The target is ribulose-phosphate 3-epimerase from a candidate-phylum bacterium: MSLVVPAVLPSSRQELEEKLVLFSRIPSVNRVQIDVVDGRFATPASWPYSPSTKSDLVLGKPPELQRMIVDGYMLPQFDRIEYEIDLMCVNAEEAAAAWLALGARSFVFHAESTTSLPRLLSSVRTRLGAGDGSMSGLVSYGIALNISSDLALIERSLGEVAYVQFMGIVRIGRQGQPFDERVFEKVRVFRERHPAIPVQVDGGVSFGNAKKLLALGVSHLVVGSGILKAKDPAVALNALEELRSSFGV

The starting design is a 66-residue minibinder: MSMPELQRRIGQYLGRAAELFIERKALLEKRDRGEATEAELIRIEEAYAELLAVFAEIVILLAMQS

Computed backbone of the complex, before any changes:
């Protein structure tokens, strides 16, 4: 039902928790994106990664994340909030399993992060569930595609996912980057080719581009700094939500 | 435990978690409307405890896959 997915790119556990509590108190918020940047696929690394991390095992399950899992930690209000993990990670499957253990239920895989998107999705669907509302029912998968990447990279895999995320910025893994208007044409072409597949846009989304994205039929707007840097984040989020009501679509 | 059995067990617990999320959401909505019975208020807390137990099992099973 909600249009806006607030996003956090955490610099620390404390910052993550403060932002998640903030969002969880906003009644219109049903889904929150956590940006996870391993320092290999995209830079700089976000919490809980460090720039010096070299092991594939550690990149999939950093020590602090592992400790939280062992302690039985669950993300705040994980039973109400659909936590979506944007996996800007080379070992995205292991990262997805780790965040699932903390109560996240939606996982976005970047098409550019793997040598074979079909193989990655097949493995994840076998291990963590089909992600399509089948008997497992819990998890949902999305595919993210960068500005410069061809739609062909994801089109063979659309049957394995619930939605697509188009990146609206060139330098992913950073908040506050300028919106790249080339994403409008990519959304338009994709929607024409695949009208049944839900689309969201992440990166650089603001009031200045939100109306056009809605007019192109985007289902969700992933918004980080446009909400978090506002004087009142709840007011900013609710104002963006009202755009859907204004369009009547 | 074989890999196919492990995957099946994980799927069962994931399905159970999904059922608990659905049940708990409906009960919380009833509570928020002032319509929940005493038994339903108790069930809200029991379902949460079951959900935590289910996730504890999922954690164990996922670790066995590694």

The binder lays two helices across a largely nonpolar site that includes target M74, F78, L100, L128 and L138, with charged D79, R105 and R127 alongside. Every residue named here with a number above 66 belongs to the target. Each structure and binding outcome is a prediction drawn from a modeled interface, not a measurement. Each trial edits the template, meaning the best design so far.

## Trial 1: F55Y

What does adding a hydroxyl on helix 2 with F55Y do? It makes the design more likely to bind, by the model. The ring stays against target M74, F78 and G103 and loses contact with L100. No new hydrogen bond appears, so the contacts leave the gain unexplained. F55Y enters the template.

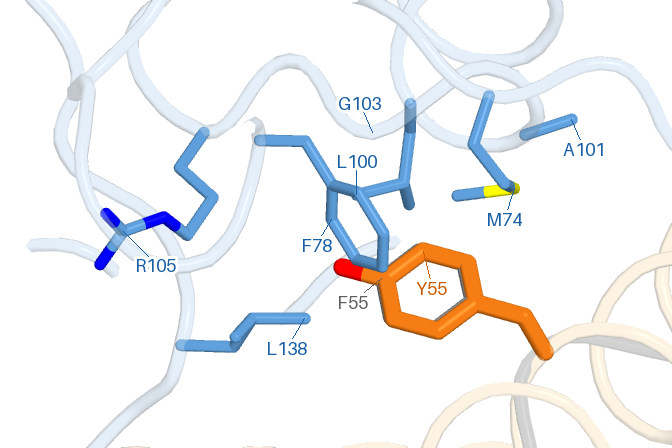
F55Y near target M74, F78, L100 and G103, with the old side chain gray, the new one orange and target residues blue. The close-ups each come from a single predicted structure, whose polar contacts are dashed; the discussion ignores those that don't recur across predictions.

## Trial 2: L62W

How does L62W, a larger side chain farther along helix 2, fare? Predicted binding becomes far less likely. Leucine only grazes target A97, L100, R127 and L128. Tryptophan presses against L100, A101 and L128, but binder Q65 loses its hydrogen bond and packing with R127. The bulky ring may displace the helix end, and the template keeps L62.

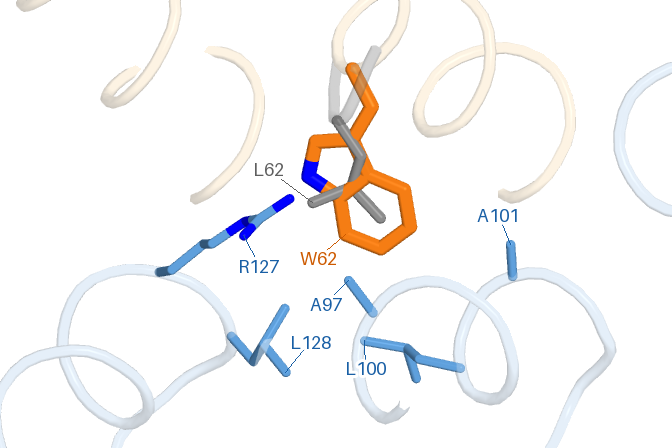
L62W beside target L100, A101, R127 and L128.

## Trial 3: Y55V

What happens when Y55V swaps the ring for a small, branched side chain? The model finds the design far less likely to bind and gives it no reliable placement. Valine is probably too short to cover target M74, F78 and G103 as tyrosine does. Y55 stays.

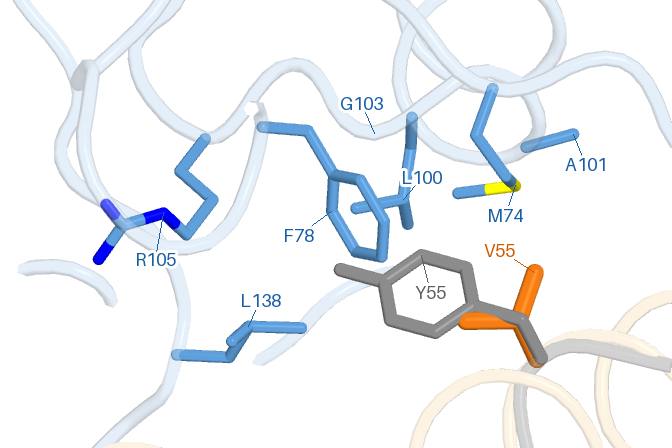
Y55V laid onto the template's pose, near target M74, F78 and G103.

## Trial 4: Y55M

And if Y55M supplies a longer, flexible side chain? This variant is less likely to bind, by the model, and is set aside. Methionine still reaches target M74 and F78 but misses G103, while binder V59 loses target I69. A slender chain seems to replace only part of the ring's surface.

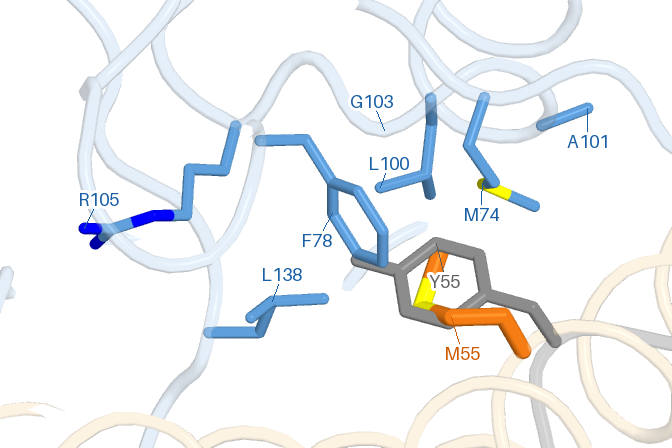
Y55M with target M74, F78 and G103.

## Trial 5: L14F

What comes of placing a ring on helix 1 with L14F? The predicted chance of binding falls, so L14 remains. Where the template's leucine touches target L128, phenylalanine also reaches L100 and L138. However, binder A17 loses L138 and binder Q65 stops packing against R127, suggesting that the ring fits at the expense of other contacts.

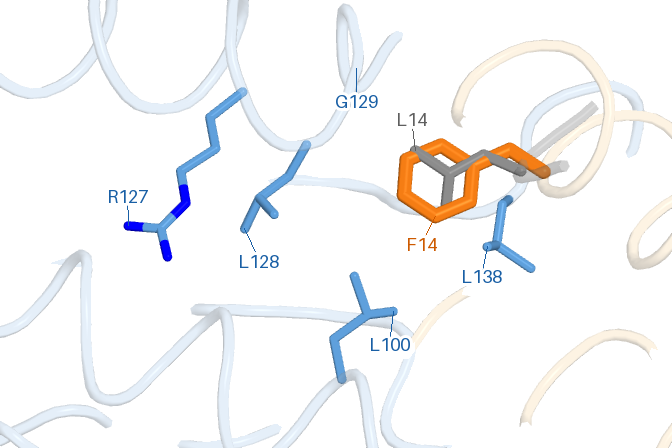
L14F among target L100, L128 and L138.

## Trial 6: Y55L

Can leucine stand in for tyrosine in Y55L? By the model, binding is far less likely, and the edit is dropped. There is no dependable pose to inspect. Leucine is nonpolar, so the trouble may be shape: its branched tip offers no flat face to target M74 and F78.

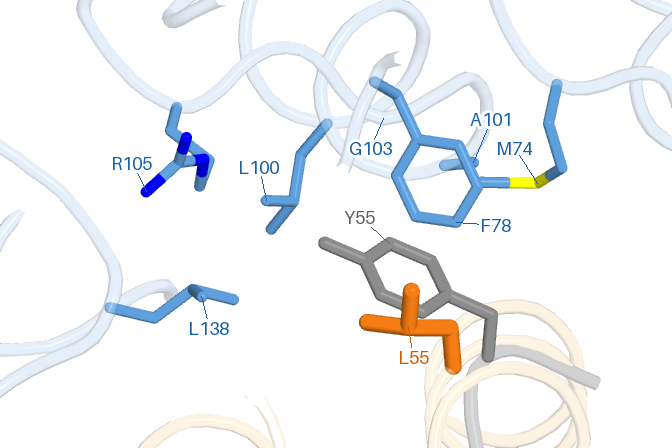
Y55L overlaid on the template's pose, beside target M74, F78 and G103.

## Trial 7: Y55K

How does Y55K, with its long chain and positive charge, compare? It leaves the design far less likely to bind in the model, with its placement uncertain. Lysine removes the ring and would plausibly pay to bury a charge near target M74 and F78. The template retains tyrosine.

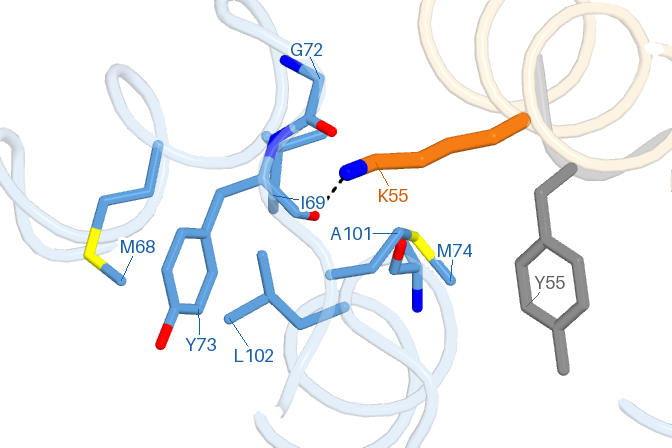
Y55K shown with target I69, Y73, M74 and A101.

## Trial 8: L62R

What if L62R puts a charge where leucine makes only light contact? Modeled binding is far less likely, and no trustworthy pose emerges. Arginine may be poorly suited to nonpolar target L100 and L128, and could be repelled by R127. Like tryptophan, it is also larger than leucine, which stays.

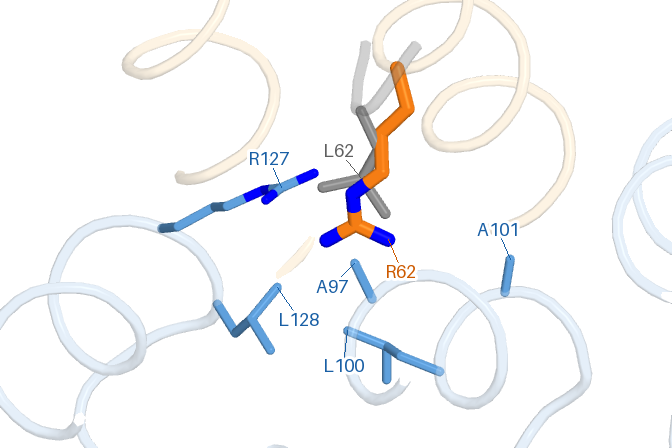
L62R near target A97, L100, R127 and L128.

## Trial 9: L28R

What does the same swap do on helix 1, as L28R? The design becomes more likely to bind, by the model. Leucine has no lasting target contact, whereas arginine forms a salt bridge with D79, already a partner of binder R24. Packing shifts too: binder Q7 gains T126, L14 trades L128 for L100, L51 replaces Y48 against D79, and A17 loses L138. The charge pairing is a plausible cause of the gain, and L28R is carried forward.

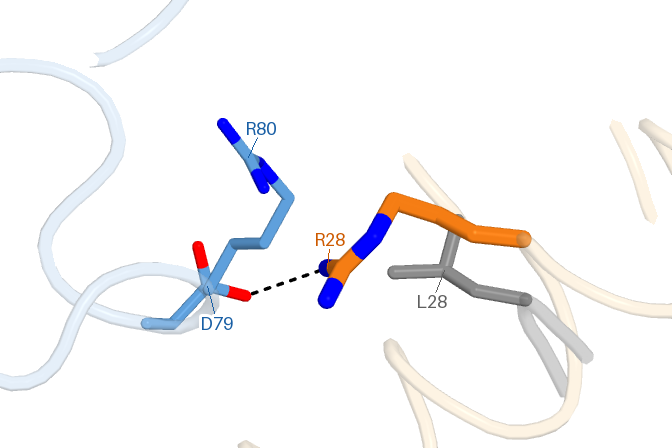
L28R beside target D79 and R80.

## Trial 10: L52I

Does moving a side-chain branch on helix 2 with L52I matter? The predicted likelihood of binding is about the same. Both isomers rest against target F78, which appears to accept either shape. Binder R28 also picks up target R80, but the template keeps L52.

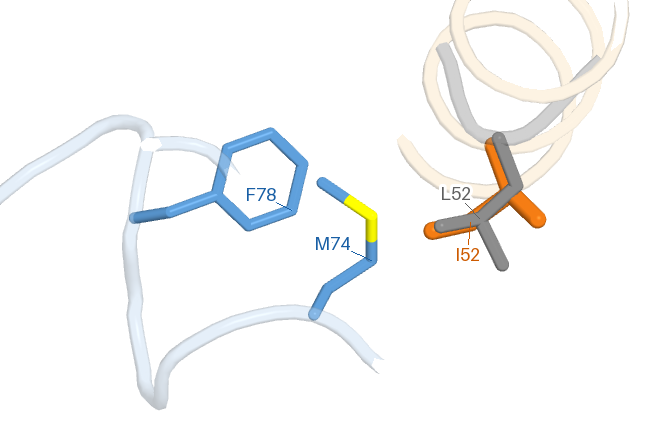
L52I with target M74 and F78.

## Trial 11: F21I

What follows when F21I removes a ring from helix 1? The model makes this design more likely to bind. Isoleucine keeps target D79 and R105 while giving up F78 and L138. Elsewhere, binder L14 regains L128, R28 adds R80, and Q7 loses its packing on T126. The smaller residue may let the helix settle better, though the contacts do not establish this. F21I joins the template.

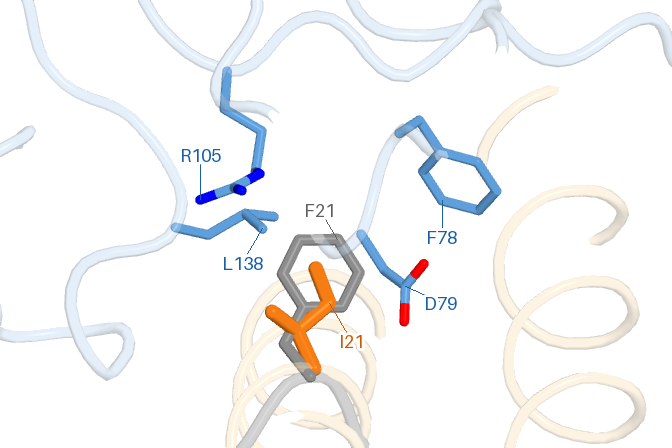
F21I among target F78, D79, R105 and L138.

## Trial 12: R28H

How does the shorter, mostly neutral histidine of R28H perform? It is about as likely to bind, by the model. The salt bridge to target D79 and the contact with R80 disappear, while binder Q7 regains T126. That may compensate, or the bridge may matter less than trial 9 suggests. R28 stays.

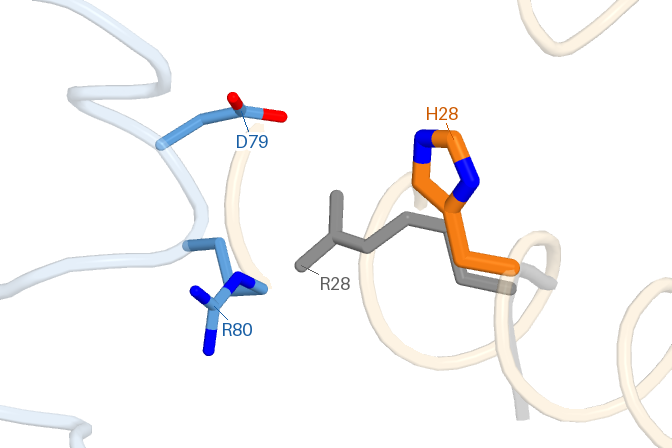
R28H near target D79 and R80.

## Trial 13: A18K

What does extra reach on helix 1 bring in A18K? Predicted binding hardly changes, and A18 remains. Alanine touches target L138; lysine keeps that contact, lies against G137 and hydrogen-bonds to its backbone. The cost of ordering a flexible chain and shedding water may cancel the benefit.

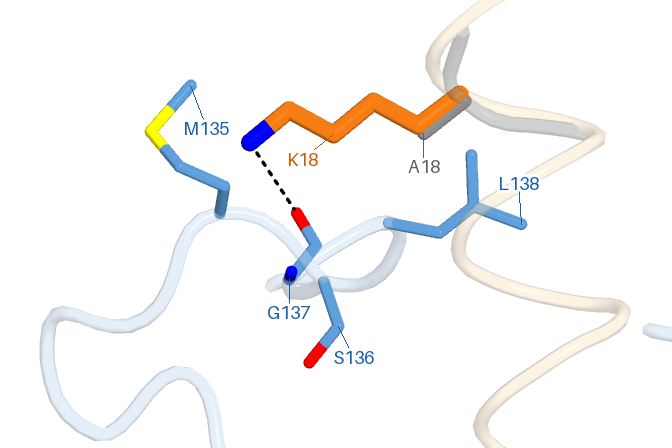
A18K beside target G137 and L138.

## Trial 14: V59R

What happens when V59R makes a nonpolar contact on helix 2 a charged one? The modeled chance of binding stays roughly level. Arginine preserves valine's packing with target I69 and A101, adds G72, and hydrogen-bonds to the backbones of I69, G72, Y73 and A101. These bonds may only repay those arginine loses with water. The template keeps V59.

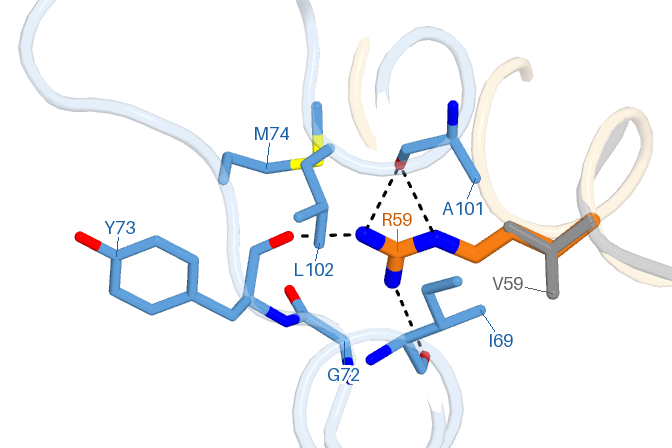
V59R with target I69, G72, Y73 and A101.

## Trial 15: Q7Y

Does Q7Y, a ring early in helix 1, shift the outcome? By the model, binding is about as likely as before. Glutamine just brushes target T126, while tyrosine rests on T126 and R127. Packing at this end of the site seems to add little, and Q7 is retained.

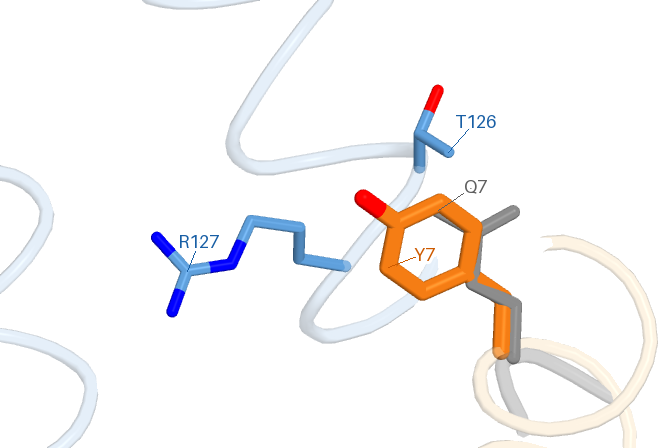
Q7Y beside target T126 and R127.

## Trial 16: G11M

What if G11M gives a helix 1 glycine a side chain? The prediction for binding barely moves. Glycine makes no consistent contact, whereas methionine reaches target L128 and G129. The contacts do not explain why this brings no gain, and G11 stays.

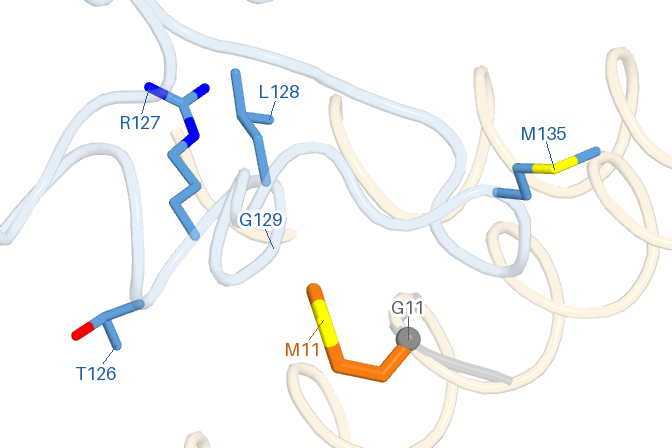
G11M near target L128 and G129.

## Trial 17: A18Y

How does an aromatic ring fare in A18Y? The variant and the template are about equally likely to bind, by the model. Tyrosine keeps alanine's contact with target L138 and adds G137. Together with A18K, this suggests a position that has room for large residues without rewarding them. Alanine is kept.

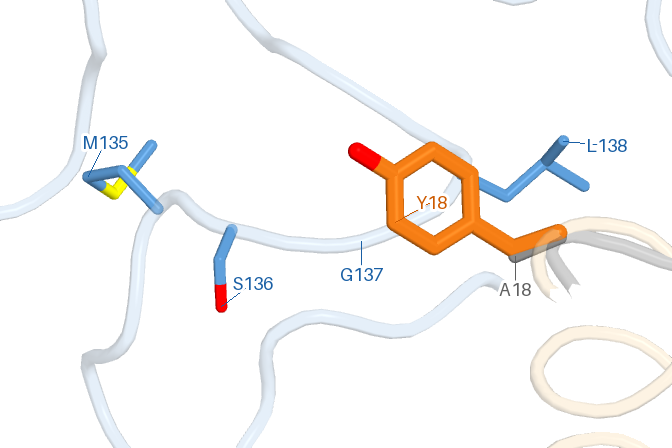
A18Y with target G137 and L138.

## The resulting design

The best design carries F55Y, L28R and F21I. By the model, it is far more likely to bind than the start, and its interface is predicted with confidence.

Its sequence is: MSMPELQRRIGQYLGRAAELIIERKALREKRDRGEATEAELIRIEEAYAELLAVYAEIVILLAMQS

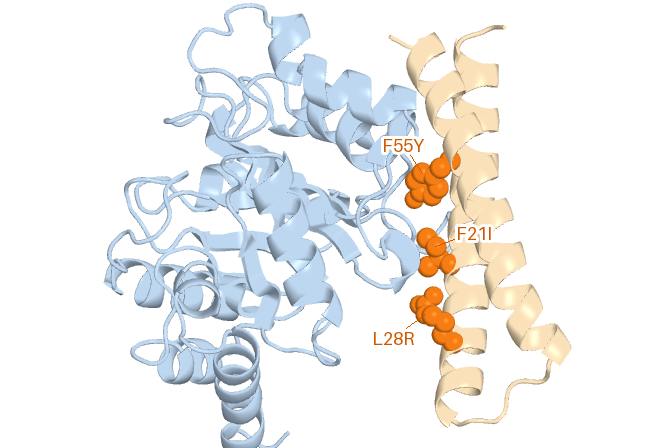
The final complex, with the target pale blue, the binder pale orange, and the F21I, L28R and F55Y side chains as orange spheres.

On binder helix 2, the predictions favor an aromatic ring at position 55, tyrosine over phenylalanine, against target M74, F78 and G103. Binder Y48, L51 and L52 add nonpolar surface around F78, V59 meets I69 and A101, and Q65 hydrogen-bonds to R127.

On helix 1, they favor leucine at 14 and isoleucine at 21 over phenylalanine, with alanines at 17 and 18 sufficient against target L138. Binder R24 and R28 pair with target D79, although histidine does about as well at 28 once I21 is present.

The predictions argue against valine, leucine, lysine and, less sharply, methionine at 55, and against tryptophan or arginine at 62. The larger residues tried at 7, 11, 18 and 59 add contacts without improving predicted binding, so the fit of each side chain appears to matter more than how much of the target it touches.